# Editing a minibinder against a *Dictyobacter* molybdenum cofactor sulfurase

The binder covered a surface of short strands and loops on a molybdenum cofactor sulfurase from *Dictyobacter*, whose sequence here may represent a single domain. The patch mixes hydrophobic side chains with polar groups and exposed backbone, and the 66-residue minibinder faced it with its second and third helices.

Target sequence: MTEKIWWNGEVAALYIAPAADEPMQEVDNALLVADQGIVGDRYFAQAGTHSGPDGQSYEVTLIESEAVESVQTENKIMVTAADMRRNIVTKGFALSHLVDKEFRIGDTVLRGIALCEPCPHLMEKTSHKVAVGFIHRGGLGAKIISGGLINVGDPIHS

Starting binder: SEERERLRREIIELAEAVKRGDDDAFFRLLEAYKEYKKYAEDDPAFREMRRRLNEAAREFMRRLRQ

Structure prediction before any mutation:
């Protein structure tokens, strides 16, 4: 039999912030609720079509750990996924092709909505070089199609 | 509307039940809130209903993580 190749990514870290002006807190698990977001996160259960991150309809944000590490190395600085204020840090799973596509984290199902560009807040708090380093790899905004509890280490796949 | 007022009362009651330790009430609270959002667009009570949900949800998550 020729080799079977399948790629699983995994959840490398999870972050929430209880309010927009609070720091992101690392957690070992997160409860995802369809149409509402992540329990305990600053965007959870908001109303309106543009009340989520970046004024968009998406409910959670993801970023590749590889992108964060590359920006750190290229600029010799310690920027983190928490500094980017992303909820779900992925390892071994590419995000940029997932706009309008479904993917799974553990038993949950998400749908990519839009790529997250460096936000004005990031550009104000860090250098222009750091913000430019995240162009096209600043993450993915997604909505939750089917919710559930996810944990650090959970598999991610298409 | 009468439906919107009923849903507000339901959210308040379920959120309090969750805070008292009734974990099953949390899932009913999520369903009630989902229905409430359909009527919430111009409701001056919306911020309070969301606040009550979030407080209950934090209590639920704290117990789940113990």
């Amino acid at each position: 039999m020729t080799e079977k190749i399948w790629w699983n990514g995994e959840v490398a870290a999870l972050y929430i912030a209880p309010a927009a002006d609070e720091p992101m807190q690392e957690v070992d698990n997160a409860l995802l609720v369809a149409d509402q977001g992540i329990v305990g996160d600053r965007y959870f259960a908001q109303a309106g079509t543009h009340s989520g991150p970046d004024g968009q309809s998406y409910e959670v944000t993801l970023i590749e750990s590889e992108a964060v590490e590359s920006v750190q190395t290229e600029n010799k600085i310690m920027v983190t996924a928490a500094d980017m204020r992303r909820n779900i840090v992925t390892k071994g799973f590419a995000l940029s092709h997932l706009v309008d596509k479904e993917f799974r984290i553990g038993d949950t199902v998400l749908r990519g909505i839009a790529l997250c560009e460096p936000c004005p807040h990031l550009m104000e708090k860090t250098s222009h070089k750091v913000a430019v380093g995240f162009i096209h790899r600043g993450g993915l905004g997604a909505k939750i199609i089917s919710g559930g509890l996810i944990n650090v280490g959970d598999p991610i796949h298409s | 509307s009468e439906e919107r007022e009923r849903l507000r009362r339901e959210i308040i009651e379920l959120a309090e039940a969750v805070k008292r330790g009734d974990d099953d009430a949390f899932f009913r609270l999520l369903e009630a809130y989902k229905e409430y959002k359909k009527y919430a667009e111009d409701d001056p009570a919306f911020r309070e209903m969301r606040r009550r949900l979030n407080e209950a949800a934090r209590e639920f998550m704290r117990r789940l993580r113990q």

All structures and binding outcomes here are computed predictions, with no experiment behind them. Each step edited the best design so far, called the parent, and was compared with it.

## Step 1: R50K

In silico, the R50K variant's affinity declined relative to the parent. Arg50, on helix 3, had hydrogen-bonded to the backbone of target Arg42 and Phe44 and rested against Ala45 and Gln46. Lysine made only a hydrogen bond to Gln46. It kept the positive charge, but its amine probably could not bridge the loop as arginine's broad guanidinium group did.

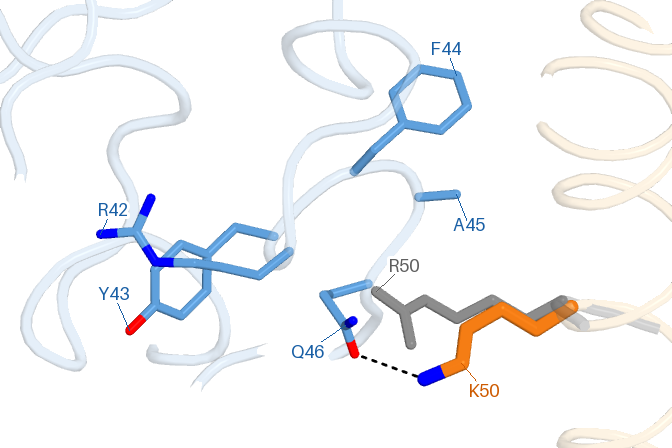
R50K beside target residues Arg42 to Gln46, with the old side chain in gray, the new one in orange and the target's residues in blue. Each close-up shows one of several predicted models, with close polar atoms joined by dashes; a bond that most other predictions lack is treated as absent in the text.

## Step 2: R50E

In the R50E variant, predicted recognition of the target was far poorer than in the parent. No reliable binding arrangement emerged. Glutamate is shorter than arginine and cannot donate hydrogen bonds to backbone carbonyls, which likely left it unable to hold the loop.

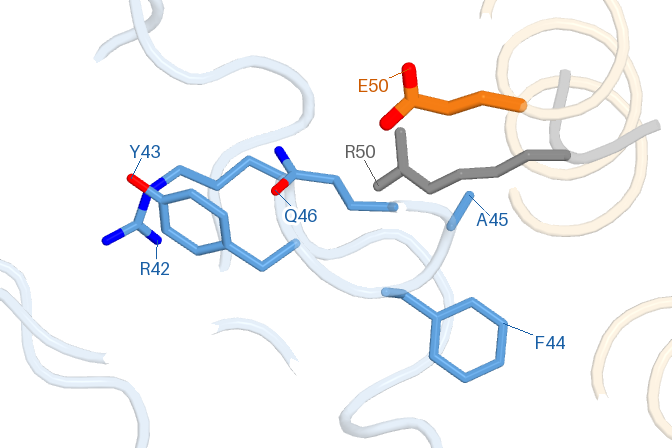
R50E with the target loop from Arg42 to Gln46.

## Step 3: K37R

Adding K37R to the binder was expected to weaken binding. Lys37, on helix 2, had hydrogen-bonded to target Gln36 and the Gln46 backbone while lying against Ala47. Arginine kept those bonds and also reached the Asp35 backbone, but left Ala47. The extra polar contact may not have repaid the lost packing.

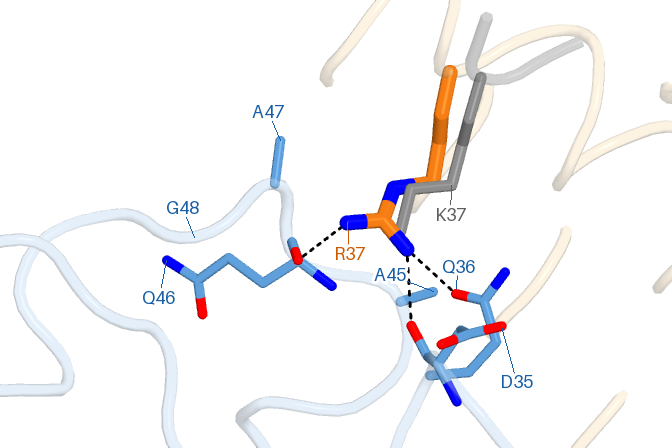
K37R near target Asp35, Gln36, Gln46 and Ala47.

## Step 4: L30F

L30F brought a probable large impairment in binding. Leu30, on helix 2, had nestled against target Val33, whereas the phenylalanine variant could not be placed with confidence. Both residues are hydrophobic, so the ring may simply have been too bulky.

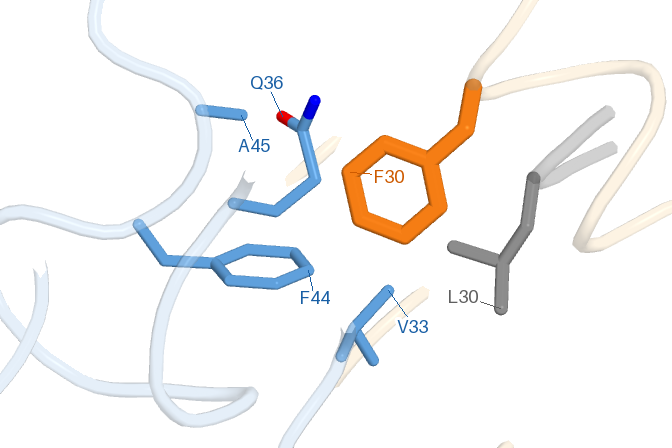
L30F with target Val33, Gln36, Phe44 and Ala45.

## Step 5: Y33H

The Y33H mutation compromised predicted affinity. Tyr33, on helix 2, had lain against target Gln36 and Ala45 and hydrogen-bonded to the Ala45 backbone. Histidine only grazed them, presumably for lack of reach. New contacts from binder Phe26 to target Val39 and binder Leu30 to target Phe44 did not compensate.

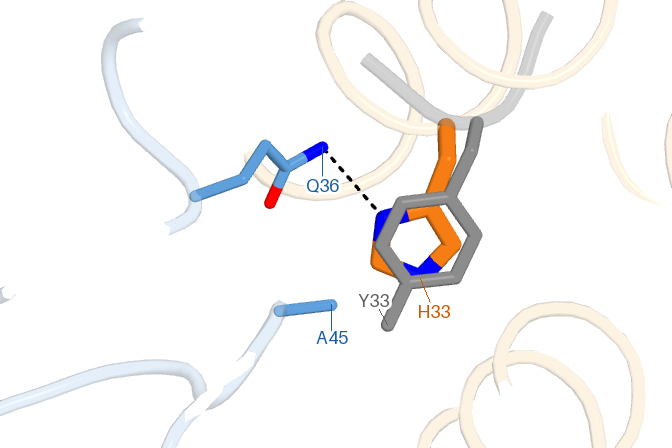
Y33H next to target Gln36 and Ala45.

## Step 6: N54Q

Under N54Q, computed affinity went up, and the variant became the parent. On helix 3, asparagine and the longer glutamine both just brushed target Phe44, so their own contacts do not explain the gain. Binder Ala57 newly met target Val39, perhaps reflecting a small shift in the helix.

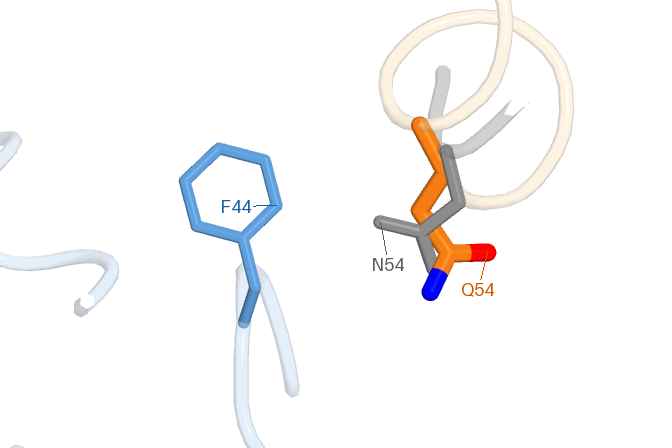
N54Q beside target Phe44.

## Step 7: L64K

The L64K variant's modelled affinity fell below the parent's. Leu64, near the end of helix 3, had packed against target Leu149, while lysine found no lasting partner. A flexible, charged side chain was probably a poor match for this hydrophobic spot.

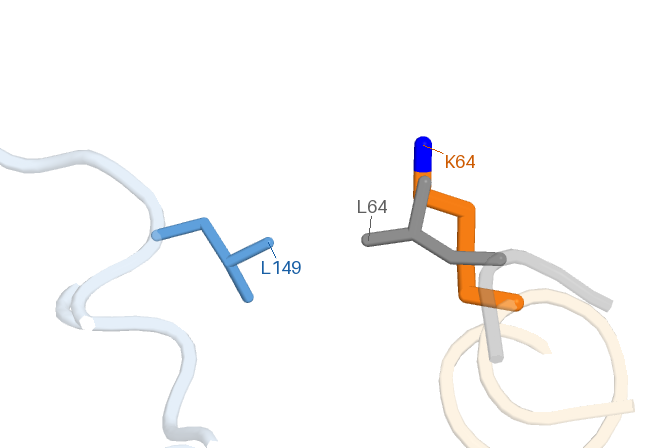
L64K near target Leu149.

## Step 8: L53F

With L53F, predicted recognition of the target was far poorer. Leu53, on helix 3, had leaned on target Phe44. Pairing aromatic rings can be favorable, but this variant yielded no trustworthy model of the complex, suggesting that the larger side chain did not fit.

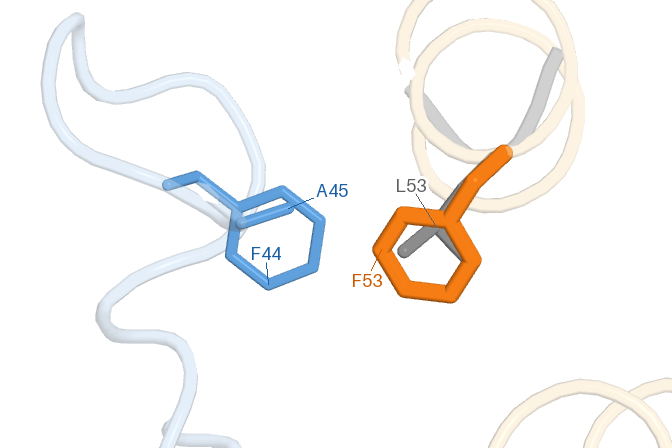
L53F, overlaid on the parent's pose, with target Phe44 and Ala45.

## Step 9: L53H

Adding L53H was expected to tighten binding, and the edit was carried forward. Histidine kept leucine's contact with target Phe44 and added a hydrogen bond to Gln36. Binder Ala57 also reached Phe44, while binder Tyr33 lost its packing on Gln36 and Lys37 its bond to it. A ring smaller than phenylalanine's, able to both pack and hydrogen-bond, seemed to suit this partly polar site.

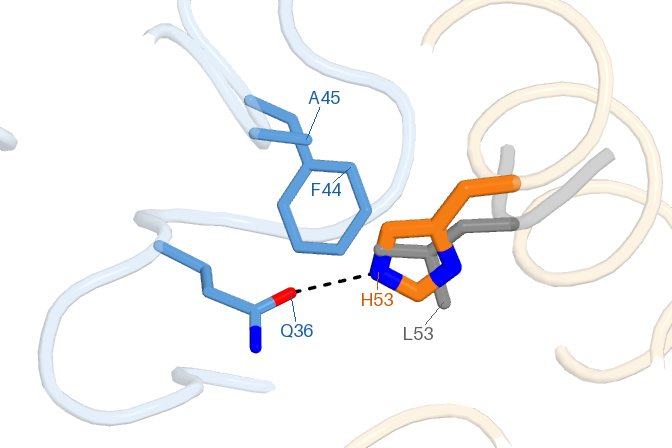
L53H with target Gln36, Phe44 and Ala45.

## Step 10: E41Y

For E41Y, the likely result was severely impaired binding. Glu41, on helix 2, had no persistent contact with the target, yet with tyrosine the binder's placement became uncertain. The contacts offer no explanation.

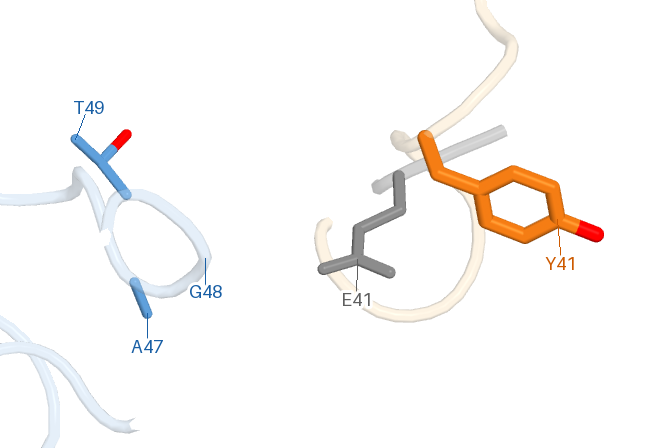
E41Y near target Ala47, Gly48 and Thr49.

## Step 11: L30V/A57G

The L30V/A57G pair boosted predicted affinity, giving a new parent. Val30 kept leucine's packing against target Val33 and the hydrogen bond from its own backbone to Gln36. On helix 3, Ala57 had touched target Val39 and Phe44, whereas glycine only skimmed Val39. Binder Phe26 now packed against Val39. Smaller residues may have let the helices settle differently, but neither edit was tested alone.

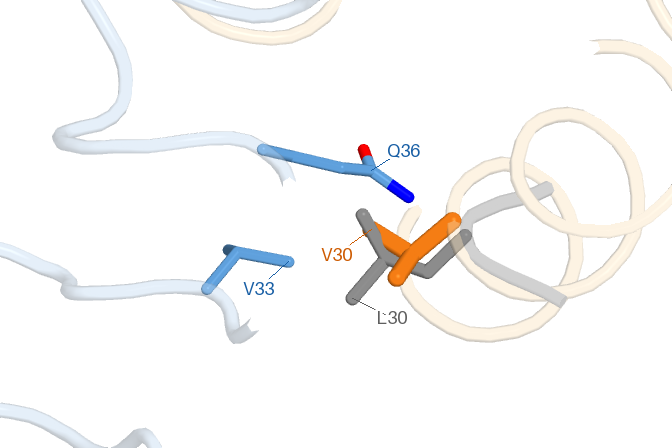
L30V, from the L30V/A57G pair, with target Val33 and Gln36.

## Step 12: F26G/K34A

Under F26G/K34A, computed affinity went down sharply. No convincing bound arrangement remained. Both positions lie on helix 2, where Phe26 had covered target Val39 and Lys34 had only lightly touched Gln36. Losing the ring is a plausible cause, especially as glycine also tends to loosen helices, but the two effects could not be separated.

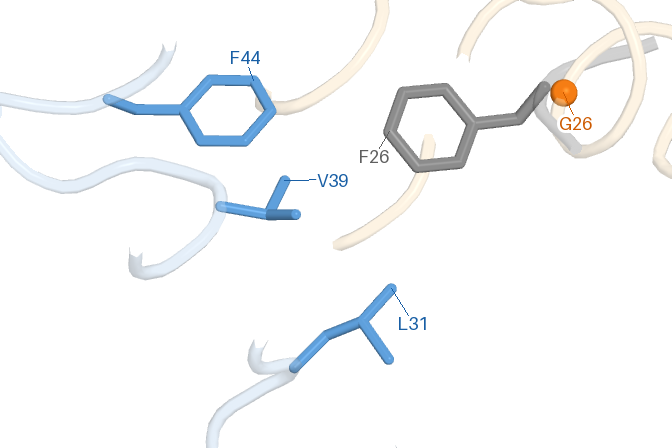
F26G, from F26G/K34A and overlaid on the parent's pose, with target Leu31, Val39 and Phe44.

## Step 13: F26L

In silico, the F26L variant's affinity declined relative to the parent. Leucine gave up phenylalanine's contact with target Val39 and made only glancing contact with Leu31. Hydrophobicity alone was apparently not enough, and the ring's reach probably mattered.

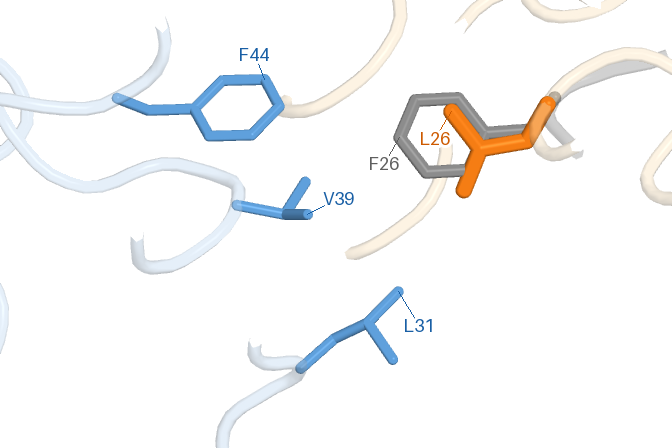
F26L with target Leu31, Val39 and Phe44.

## Step 14: H53L

In the H53L variant, predicted recognition was poorer than in the parent. The restored leucine packed against target Phe44 and Ala45 but could not make histidine's hydrogen bond to Gln36. Binder Tyr33 and Lys37 regained their contacts with Gln36, while hydrogen bonds from the binder's Val30 backbone to Gln36 and from Lys37 to the target's Asp35 backbone disappeared. This reversal supported histidine's advantage in the newer background too.

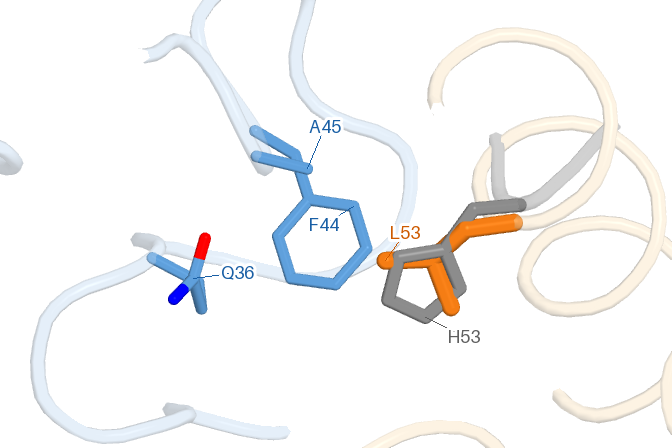
H53L beside target Gln36, Phe44 and Ala45.

## Step 15: L64F/R65L

Adding L64F/R65L was expected to make binding much weaker. At the end of helix 3, Phe64 still met target Leu149. Arg65 had rested on target Val27 and hydrogen-bonded to the side chain and backbone of Asn29, whereas leucine merely packed against Asn29.

The binder also seemed to shift. Its Phe26 reached target Phe44 and its Arg58 reached Pro18 and Gly40, but its Val30 left Val33, Tyr33 lost the bond to Ala45, and Phe46 left Ala47. Losing arginine's polar hold may have contributed, though neither edit was isolated.

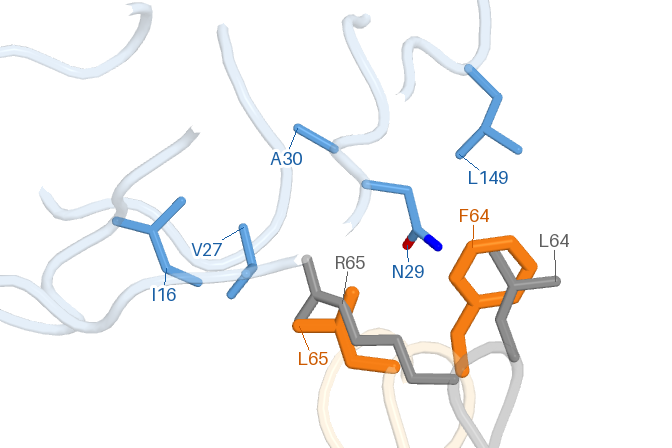
L64F/R65L with target Ile16, Val27, Asn29, Ala30 and Leu149.

## Step 16: R50E

R50E, now on the updated parent, again brought a probable large impairment. Glutamate packed against target Gln46 but lost arginine's hydrogen bonds to the Arg42 and Phe44 backbone and its contact with Ala45. Binder Phe26 gained a contact with Phe44, yet the loop still appeared to need arginine's donors.

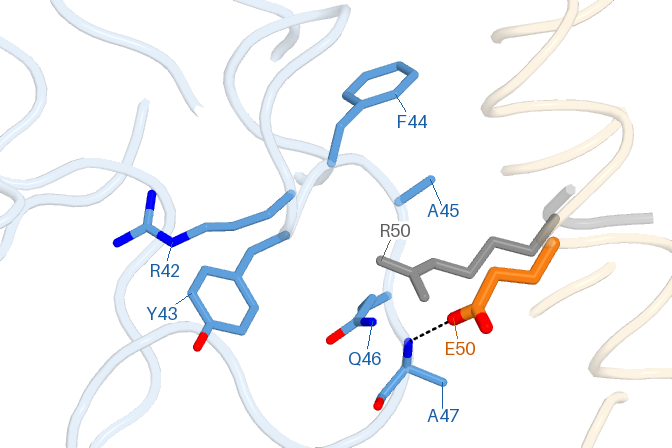
R50E with target residues Arg42 to Ala47.

## The resulting design

The best design came from step 11 and carried L30V/L53H/N54Q/A57G. It was predicted to bind far better than the starting binder, with a confidently modelled interface.

Final binder: SEERERLRREIIELAEAVKRGDDDAFFRLVEAYKEYKKYAEDDPAFREMRRRHQEAGREFMRRLRQ

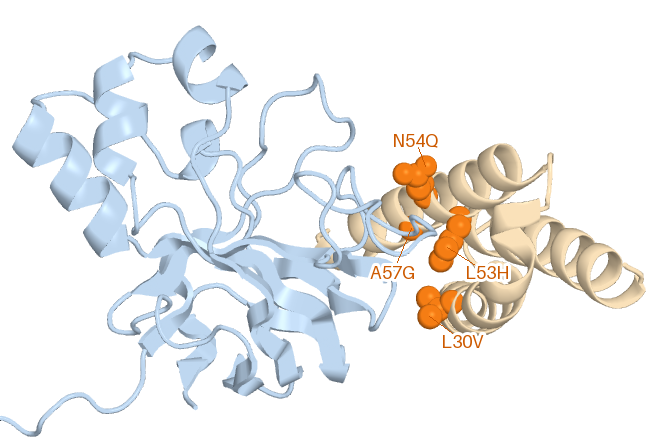
The whole final complex, with the target in pale blue, the binder in pale orange and side chains that differ from the start as orange spheres.

## What this target wants

The predictions favor polar side chains of particular shape and reach. On the binder, these are Arg50 for the target backbone at Arg42 and Phe44, Tyr33 for the Ala45 backbone, and His53 between Gln36 and Phe44. Lysine is preferred to arginine at binder position 37. Binder Arg65 holds target Asn29, although it was changed only in a pair.

The hydrophobic contacts appear to need matching sizes: binder Phe26 on target Val39, a modest aliphatic residue at position 30 on Val33, and Leu64 on Leu149. Binder Phe46, Phe60 and Met61 cover target Ala47, Leu31 and Val39, but were never varied. Binder Gln54 is favored for unclear reasons, and Gly57 only in company with Val30.

The predictions argue against phenylalanine at binder positions 30 and 53, tyrosine at 41, lysine at 64, smaller residues at 26 and 33, and lysine or especially glutamate at 50.